# Design review: a nanobody against a Streptomyces MazG-like protein

The starting design is a 122-residue nanobody that the modelling cannot place with confidence on its target, a MazG-like family protein from an unclassified Streptomyces. Every structure and outcome here is a computed view of the interface, and none comes from a laboratory measurement.

Target sequence: MDNVWKTIGALAARFDEHDRERGVEPQESMTLQILKIGEEFGEAAQAVIGAKGTNPRKGHSHTWSDVESEVADVIVTAMVALARMRPDAPAFFAEHLREKSERFL

Starting design: EVQLVESGGGLVQPGGSLRLSCAASGFTFDRYRMSWVRQAPGKGLEWIGRIKDLGSTHYNPSLKSLVTISRDNSKNTLYLQMNSLRAEDTATYYCARRARPGSYDIGGLDIWGQGTTVTVSS

Folding the sequences together gives this model.
Amino acid sequence: MDNVWKTIGALAARFDEHDRERGVEPQESMTLQILKIGEEFGEAAQAVIGAKGTNPRKGHSHTWSDVESEVADVIVTAMVALARMRPDAPAFFAEHLREKSERFL
Amino acid sequence: EVQLVESGGGLVQPGGSLRLSCAASGFTFDRYRMSWVRQAPGKGLEWIGRIKDLGSTHYNPSLKSLVTISRDNSKNTLYLQMNSLRAEDTATYYCARRARPGSYDIGGLDIWGQGTTVTVSS
Repeated sequence: MDNVWKTIGALAARFDEHDRERGVEPQESMTLQILKIGEEFGEAAQAVIGAKGTNPRKGHSHTWSDVESEVADVIVTAMVALARMRPDAPAFFAEHLREKSERFL
Repeated sequence: EVQLVESGGGLVQPGGSLRLSCAASGFTFDRYRMSWVRQAPGKGLEWIGRIKDLGSTHYNPSLKSLVTISRDNSKNTLYLQMNSLRAEDTATYYCARRARPGSYDIGGLDIWGQGTTVTVSS
């Protein structure tokens, strides 16, 4: 888990640097990062629709492997967002998960 | 100035392979999703596929066995690898940038290159 958060942190730092170089205001930078989570969710929804073949004009445009990949991208994007919000994102998330699991496990 | 410049087109024999490049400038390339689109002579636009900023891809099902999209974020360059080319793959090939979330750009692709022409012929 630490290697995952280290990689996420490196991505977050790269995105912060690029936004600074472009002169993007910090609040706008964060707004766009949150909206990117929504965009990734949309890709996951499209993949489910495509894997089920529920659009009769398109048929099966996606596989369930595509769905898994899009879900992974949602996870990555959300972790990057949290890392950009907090330097202690790994500890914050671990505590958050622990609190949630105690209510249900 | 935001620019996309395609290169690598030309004449290739049937069954051949070709790699197209798209050089990006004037924007933060590694933050944008990118697409390839083609237009055969006298035909409409045909979407080939897209690649996300971190590298995941999705392709037009009719073309996915023929093409591979990749990117090198350190070089601000998008690539299209095409294999087993046929005469019907003769077209002008465009790279295009996908508008970011919150954009009101109609069609989703806000910046286009000038195109590079691929001719598949004996």

Residues are numbered sequentially along each chain, without an antibody numbering scheme. Each step swaps one or two binder residues in the parent, meaning the best design so far.

## 1. Asp30 to Leu, Arg31 to Tyr

Both swaps fall in CDR1, where the uncertain pose leaves the old contacts unknown. If the binder is given this pair, it is predicted to bind the target better.

Leu30 rests against target Phe15 and His18. Tyr31 lies among target Phe15, Asp19, Leu32 and Lys36, and hydrogen-bonds to Asp19. This partly nonpolar patch probably suits them better than two charged side chains, though neither swap can be credited alone. This design becomes the parent.

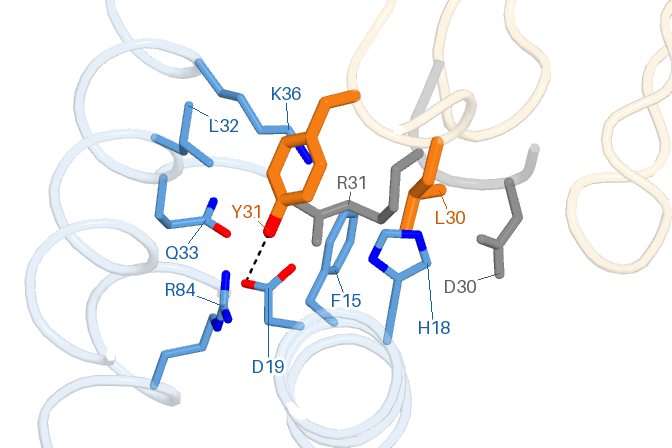
Asp30 to Leu and Arg31 to Tyr, with old side chains gray, new ones orange, and target residues including Phe15, His18 and Asp19 blue. Dashes in these pictures mark polar contacts in a single prediction; only those that persist from model to model count as bonds in the text.

## 2. Thr28 to Leu

Thr28, in CDR1, only grazes target His18 and Arg22. Predicted binding after the swap to Leu: improved.

Leu28 settles against target Arg22 and Val24, and firmer contact here plausibly explains the gain. Elsewhere, binder Arg33 now leans on target Glu43, and binder Arg100 hydrogen-bonds to the backbone of target Leu32. Leu28 is carried forward.

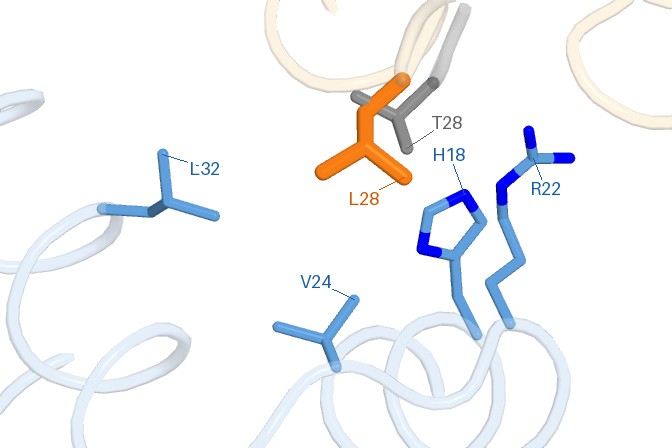
Thr28 to Leu, beside target His18, Arg22 and Val24.

## 3. Tyr31 to Phe, Asp105 to Tyr

In the parent, Tyr31 contacts target His18, Asp19, Leu32 and Lys36, with hydrogen bonds to Asp19 and Arg84. Asp105, in CDR3, brushes target Glu39. Think of these swaps as a large downgrade to predicted binding.

Neither new ring holds a lasting contact, and binder Arg100 loses its bonds to target Leu32 and Glu39. Removing the Tyr31 hydroxyl may unseat CDR1, although Tyr105 could also contribute. The parent stays.

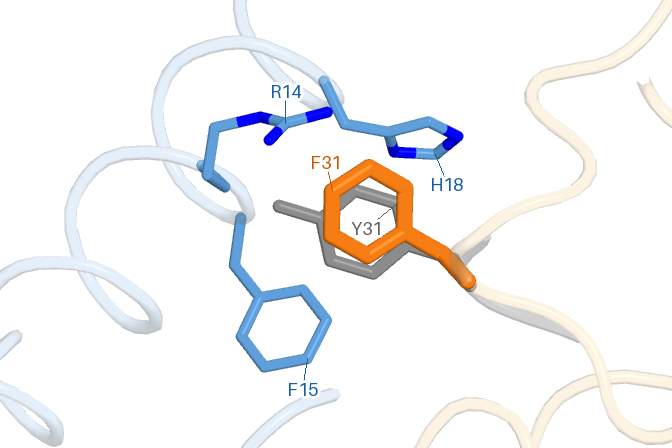
Tyr31 to Phe, with the old binder laid onto the new pose, near target Arg14, Phe15 and His18.

## 4. Leu30 to His, Tyr104 to Asp

Leu30 sits on target Phe15 and His18, while Tyr104, in CDR3, skims target Gly38, Phe41 and Gly42. With both swaps logged, modelled affinity worsens.

His30 keeps both partners, reaches target Arg22 and hydrogen-bonds to Asp19. Asp104, however, puts a negative charge near target Glu43. That repulsion, or a more polar residue against Phe15, may outweigh the added contacts. Neither swap is kept.

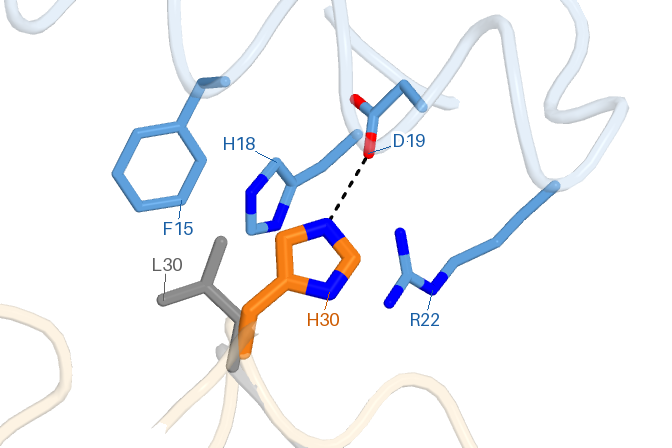
Leu30 to His, with target Phe15, His18, Asp19 and Arg22.

## 5. Tyr31 to Phe, Tyr104 to Gly

Tyr31 hydrogen-bonds to target Asp19 and Arg84, whereas Tyr104 hardly meets the target. Given these swaps, the binder is expected to bind worse.

Phe31 touches only target Asp19, and Gly104 has no stable partner. Phe is Tyr without the hydroxyl, so that group's hydrogen bonds probably hold the ring in place. The parent is unchanged.

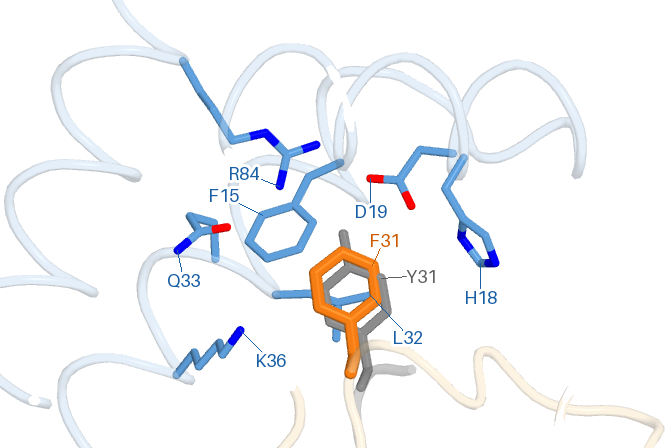
Tyr31 to Phe, among target Asp19, Leu32, Lys36 and Arg84.

## 6. Asp105 to Ser, Ile106 to Pro

In CDR3, Asp105 lightly touches target Glu39, and Ile106 lies against target Gly42. Computed binding after both swaps: about unchanged.

Neither Ser105 nor Pro106 stays in contact with the target, which suggests that the old contacts contribute little in this parent. The swaps are not carried forward.

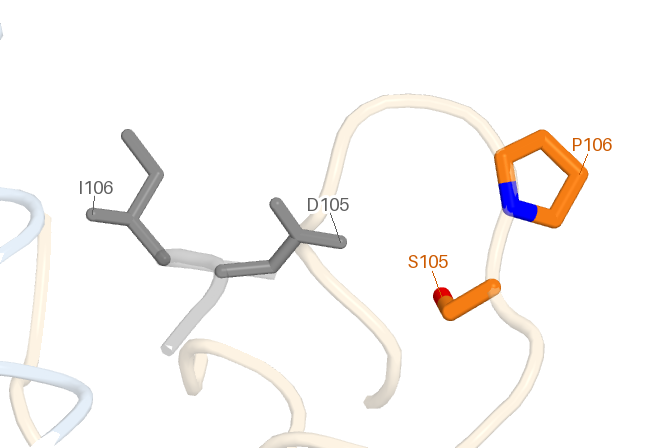
Asp105 to Ser and Ile106 to Pro, with the old binder laid onto the new pose and no target residue near enough to draw.

## 7. Lys52 to Gln, Ser56 to His

In CDR2, Lys52 lies along target Glu40 and Glu43 and forms salt bridges with Glu40, Glu70 and Asp73. Ser56 hydrogen-bonds to the same Asp73. This pair amounts to a large downgrade in predicted binding.

The binder can no longer be placed reliably, so there are no new contacts to read. A likely cause is that neutral Gln cannot offset the clustered acids, though the bulkier His56 may also interfere. The parent stands.

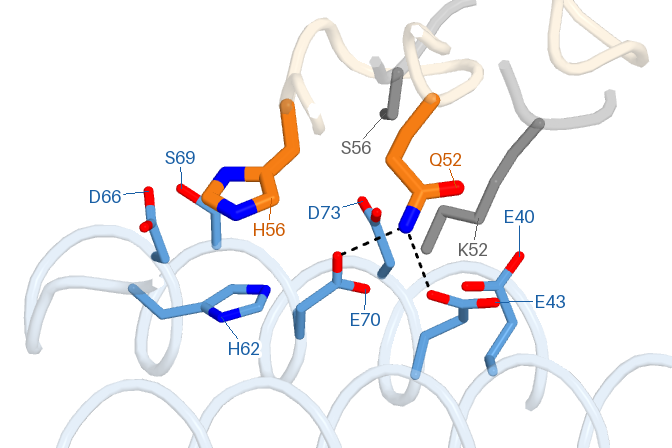
Lys52 to Gln and Ser56 to His, with target Glu40, Glu43, Glu70 and Asp73.

## 8. Lys52 to His, Tyr104 to His

Lys52 bridges the target's acidic cluster, and Tyr104 makes glancing contact around target Gly42. With both changed to His, modelled affinity is far worse.

His52 touches and hydrogen-bonds to target Asp73 alone, and His104 finds no regular partner. The pose shifts: binder Arg33 loses its salt bridge to target Glu39 and nears the like-charged Lys36, while binder His58 lets go of target His62. Shorter and mostly uncharged, His is probably a poor substitute for Lys here. Both swaps are dropped.

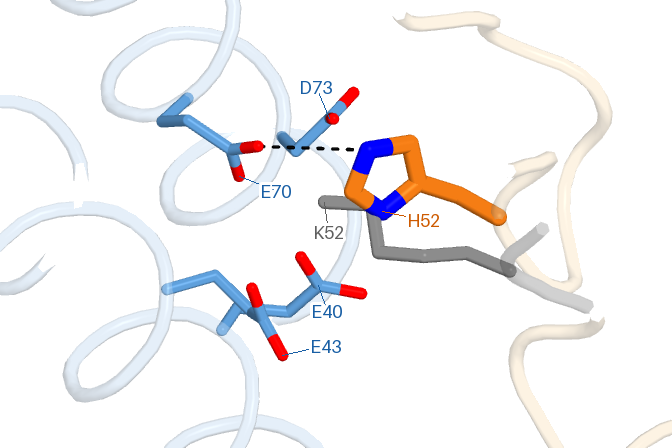
Lys52 to His, facing target Glu40, Glu43, Glu70 and Asp73.

## 9. Tyr31 to Met, Ser103 to Asn

Tyr31 bonds to target Asp19 and Arg84, while Ser103, in CDR3, just reaches target Gly38 and Glu39. If the binder takes these swaps, it is predicted to bind far worse.

Met31 lies on target Phe15 and His18, and Asn103 has no consistent contact. The binder shifts and picks up bonds to target Arg22 and Glu39, but its Leu28 leaves target Val24 and its Leu54 leaves target Leu11. Nonpolar bulk at position 31 seems insufficient to hold the pose, although Asn103 is not tested alone. The parent remains.

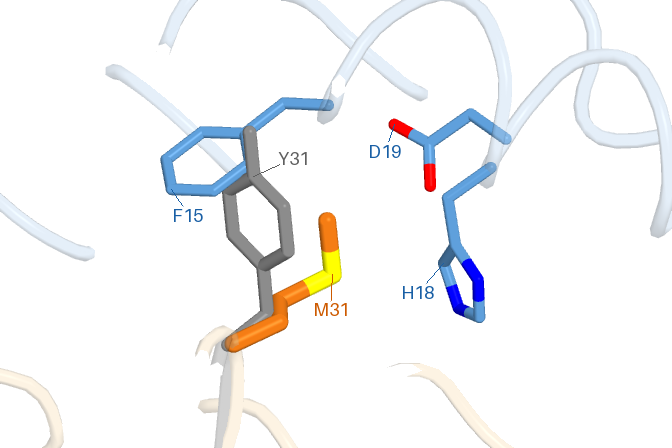
Tyr31 to Met, with the old binder laid onto the new pose, near target Phe15, His18 and Asp19.

## 10. Leu28 to Phe, Arg100 to Phe

Leu28 contacts target Arg22 and Val24. Arg100, in CDR3, forms a salt bridge with target Glu39 and a hydrogen bond to the Leu32 backbone. Predicted binding after both swaps: reduced.

Phe28 keeps the same partners. Phe100 spreads over target Leu32, Leu35, Lys36 and Glu39, but makes neither polar bond. The wider packing apparently fails to repay that loss, though Phe28 may share the cost. Neither is retained.

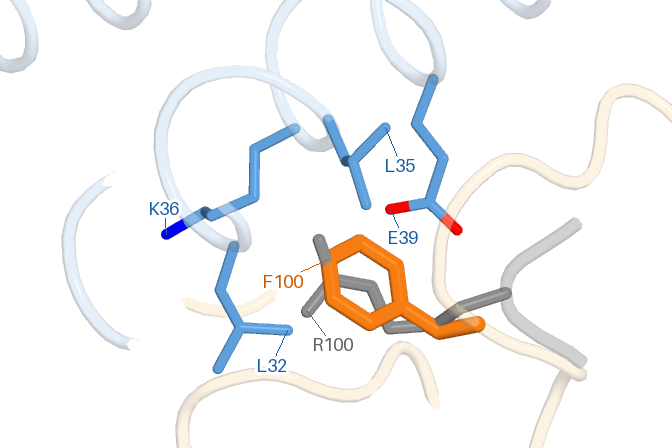
Arg100 to Phe, against target Leu32, Leu35, Lys36 and Glu39.

## 11. Leu30 to Asp, Tyr104 to Gly

Leu30 covers target Phe15 and His18, and Tyr104 sits at the fringe of the interface. Think of this pair as a downgrade to expected binding.

Asp30 hydrogen-bonds to target His18 and pairs with Arg22, but gives up Phe15. Gly104 holds no contact, and binder Tyr31 slips off His18. Polar bonds must compete with water, so they may be worth less here than covering Phe15. The parent is kept.

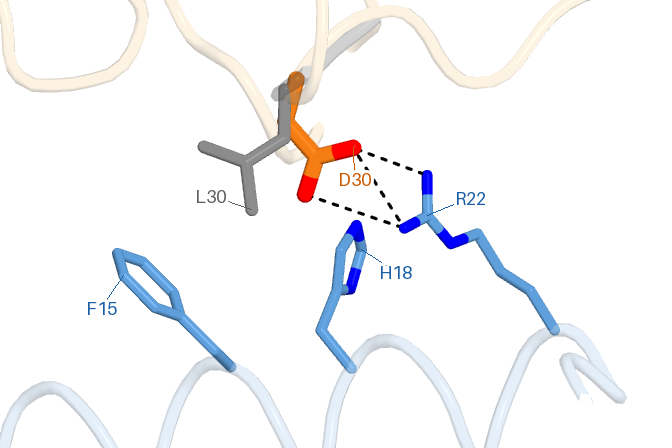
Leu30 to Asp, beside target Phe15, His18 and Arg22.

## 12. Leu28 to Gly, Leu30 to Asn

Between them, these CDR1 leucines cover target Phe15, His18, Arg22 and Val24. With both swaps logged, computed affinity falls sharply.

Gly28 scarcely reaches Arg22, and Asn30 touches and hydrogen-bonds to His18 only. Binder Tyr31 also loses target His18, and binder Arg33 its salt bridge to target Glu39. Stripping so much nonpolar surface from CDR1 probably loosens its neighbours too. The parent stays.

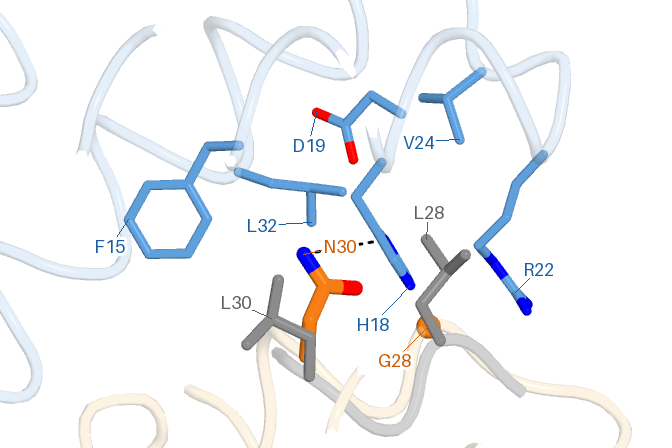
Leu28 to Gly and Leu30 to Asn, with target Phe15, His18, Arg22 and Val24.

## 13. Tyr31 to Arg, Arg100 to Lys

Tyr31 links target Asp19 and Arg84, and Arg100 links target Glu39 and the Leu32 backbone. Given these swaps, the binder is expected to bind far worse.

Arg31 forms a salt bridge with Asp19 but brings positive charge close to Arg84. Lys100 merely brushes Leu32 and, despite keeping the charge, misses Glu39. Repulsion at one site and shorter reach at the other are both plausible causes. The pair is set aside.

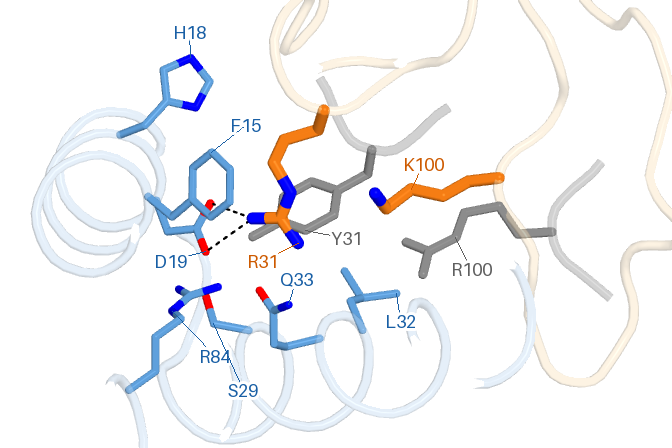
Tyr31 to Arg and Arg100 to Lys, with target Asp19, Leu32 and Arg84.

## 14. Leu28 to Asp, Pro101 to Phe

Leu28 rests on target Arg22 and Val24, while Pro101, in CDR3, only grazes target Glu39. Predicted binding after the two swaps: improved.

Asp28 lies against target His18 and Arg22, making a hydrogen bond to the first and a salt bridge to the second, although the like-charged Asp19 is close. Phe101 covers target Leu35 and Glu39, and its backbone hydrogen-bonds to Glu39. Binder Tyr104 now meets target Glu43 and Gln46.

These gains appear to outweigh the lost hydrogen bonds from binder Tyr31 to target Arg84 and from binder Arg100 to target Leu32. The credit cannot be divided, and both swaps enter the parent.

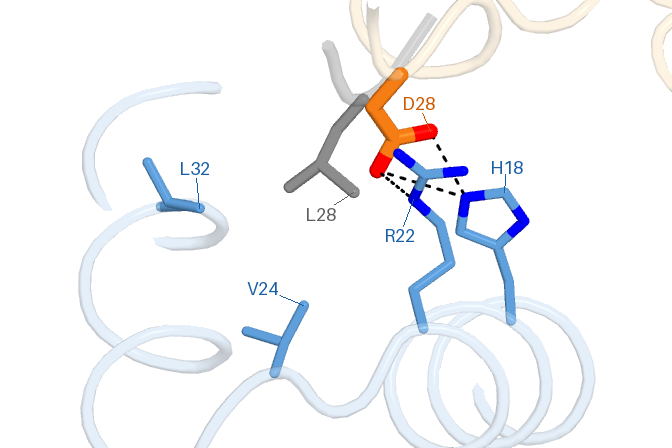
Leu28 to Asp, beside target His18, Arg22 and Val24.

## 15. Tyr104 to Gly

In the new parent, Tyr104 lies across target Gly42, Glu43 and Gln46. Think of this swap as roughly neutral for predicted binding.

Gly104 keeps only a faint contact with Gln46, so the ring seems to add little. This points to the CDR1 swaps as the likelier causes in steps 5 and 11, though their parent differs. Tyr104 stays.

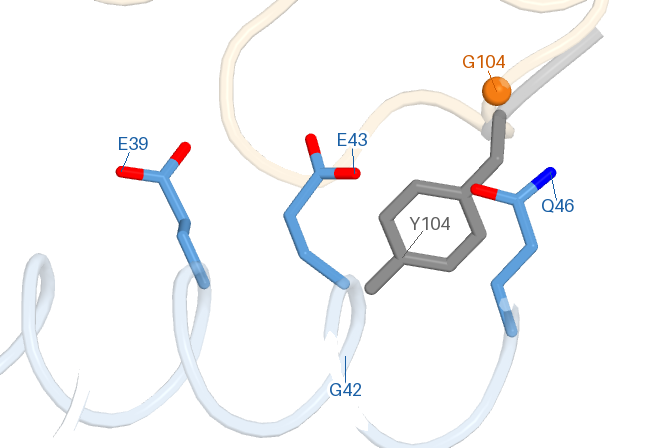
Tyr104 to Gly, over target Gly42, Glu43 and Gln46.

## 16. Leu54 to Met, Tyr104 to Gly

Leu54, in CDR2, sits on target Leu11 and Phe15, and Tyr104 on target Gly42, Glu43 and Gln46. With both swaps logged, modelled affinity is about maintained.

Met54 keeps both partners, and Gly104 again skims Gln46. The nonpolar patch apparently accepts either similarly sized side chain at position 54. The parent is unchanged.

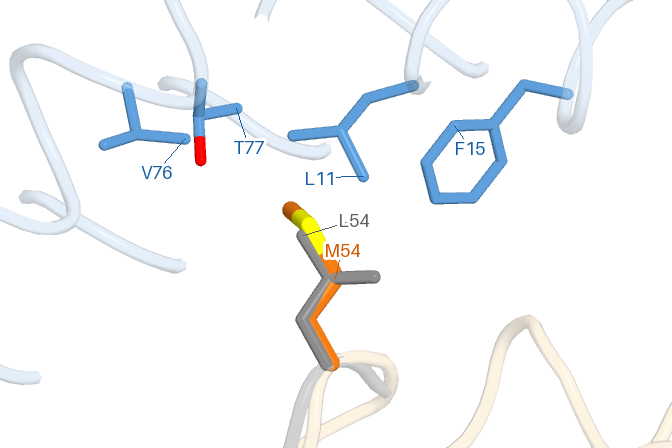
Leu54 to Met, with target Leu11, Phe15, Val76 and Thr77.

## 17. Ser56 to Tyr, Tyr104 to Ser

Ser56 hydrogen-bonds to target Asp73, and Tyr104 rests on the helix around target Glu43. If the binder is given this pair, it is predicted to bind worse.

Tyr56 leans on target Ser69 without bonding to Asp73, and Ser104 has no lasting contact. Since position 104 tolerates Gly, the lost hydrogen bond at position 56 is the likelier cause. Neither swap is kept.

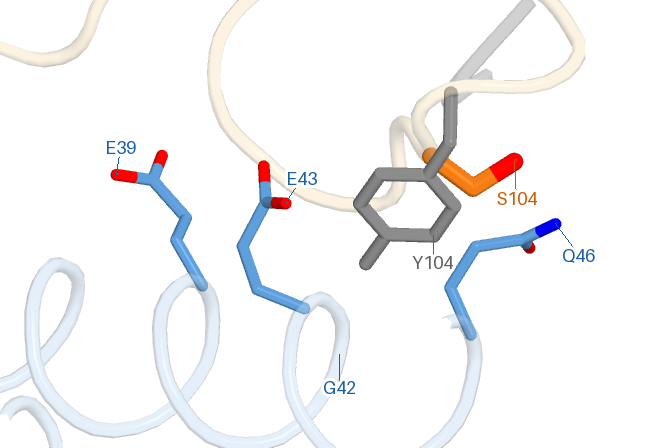
Tyr104 to Ser, near target Gly42, Glu43 and Gln46.

## 18. Tyr31 to Arg, Asp53 to Asn

Tyr31 bonds to target Asp19 and touches Lys36. Asp53, in CDR2, forms a salt bridge with that lysine while lying near the like-charged target Glu40. Computed binding after both swaps: reduced.

Arg31 pairs with Asp19 and contacts target Leu32, but Asn53 hardly reaches Lys36. Binder Arg33, Leu54 and Ser56 lose links to target Glu39, Leu11 and Asp73, respectively. Any relief of repulsion near Glu40 seems too small to cover these losses. The parent stands.

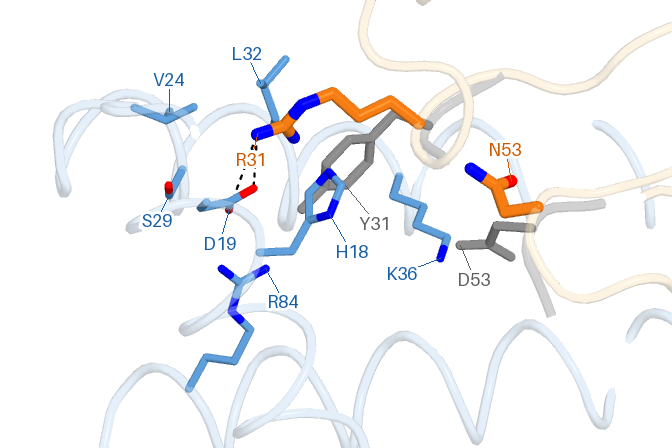
Tyr31 to Arg and Asp53 to Asn, with target Asp19, Leu32, Lys36 and Arg84.

## 19. Arg50 to Ile, Asp53 to Tyr

Both CDR2 residues make salt bridges, Arg50 with target Glu43 and Glu70, and Asp53 with target Lys36. Think of these swaps as a large downgrade to predicted binding.

Ile50 only brushes Glu43. Tyr53 contacts target Phe15 and Lys36 and hydrogen-bonds to Thr77, while binder Arg98 loses its own bridge to Glu43. The new contacts probably cannot replace so much charge pairing. Both swaps are dropped.

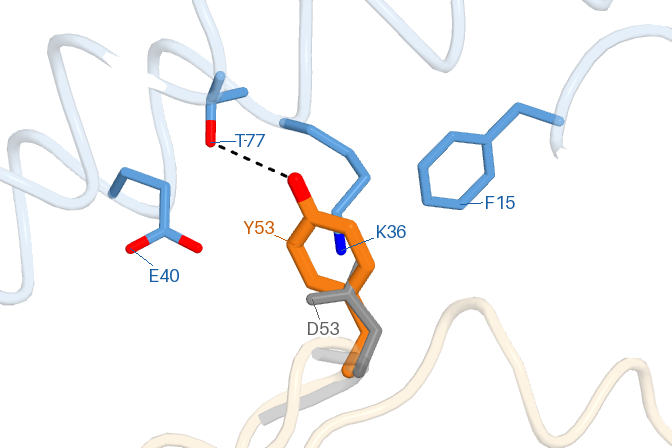
Asp53 to Tyr, among target Phe15, Lys36, Glu40 and Thr77.

## The best design and what the target wants

The design from step 14 is the best overall, differing from the start by Asp28, Leu30, Tyr31 and Phe101. It is predicted to bind far better than the start, and its interface is modelled with moderate confidence.

Final design: EVQLVESGGGLVQPGGSLRLSCAASGFDFLYYRMSWVRQAPGKGLEWIGRIKDLGSTHYNPSLKSLVTISRDNSKNTLYLQMNSLRAEDTATYYCARRARFGSYDIGGLDIWGQGTTVTVSS

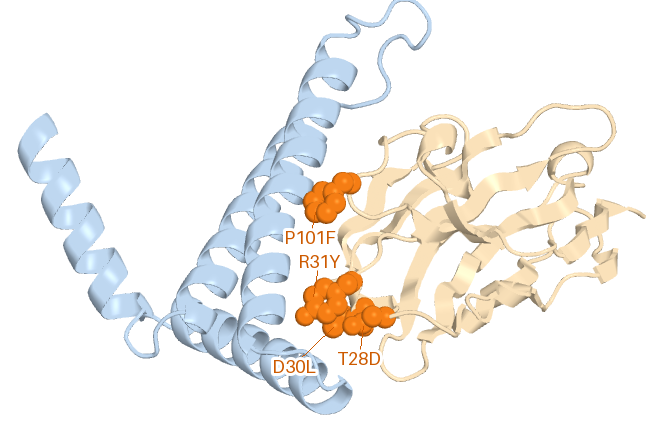
The whole final complex, with the target pale blue, the binder pale orange, and side chains that differ from the start as orange spheres.

The predictions favor a binder that brings positive charge to the target's acidic helices. Binder Arg33, Arg50, Lys52, Arg98 and Arg100 together engage target Glu39, Glu40, Glu43, Glu70 and Asp73. Every variant replacing Arg50, Lys52 or Arg100 fares worse, though always alongside a second swap. Nearby, the preference appears to be an acid at binder position 53 for target Lys36, and a small hydrogen-bonding residue at 56 for target Asp73.

Around target Phe15, they favor nonpolar binder side chains: Leu at 30, and Leu or Met at 54. Position 31 does best with Tyr, which offers both a ring and a hydrogen bond to target Asp19. Position 28 seems to need contact with target Arg22, which Leu and Asp both supply, and Phe101, tested only together with Asp28, covers target Leu35.

Binder positions 104 to 106 look more forgiving, although an acid at 104 risks repelling target Glu43. The predictions argue against Phe, Met or Arg at 31, polar residues at 30, and trading established salt bridges for aromatic bulk.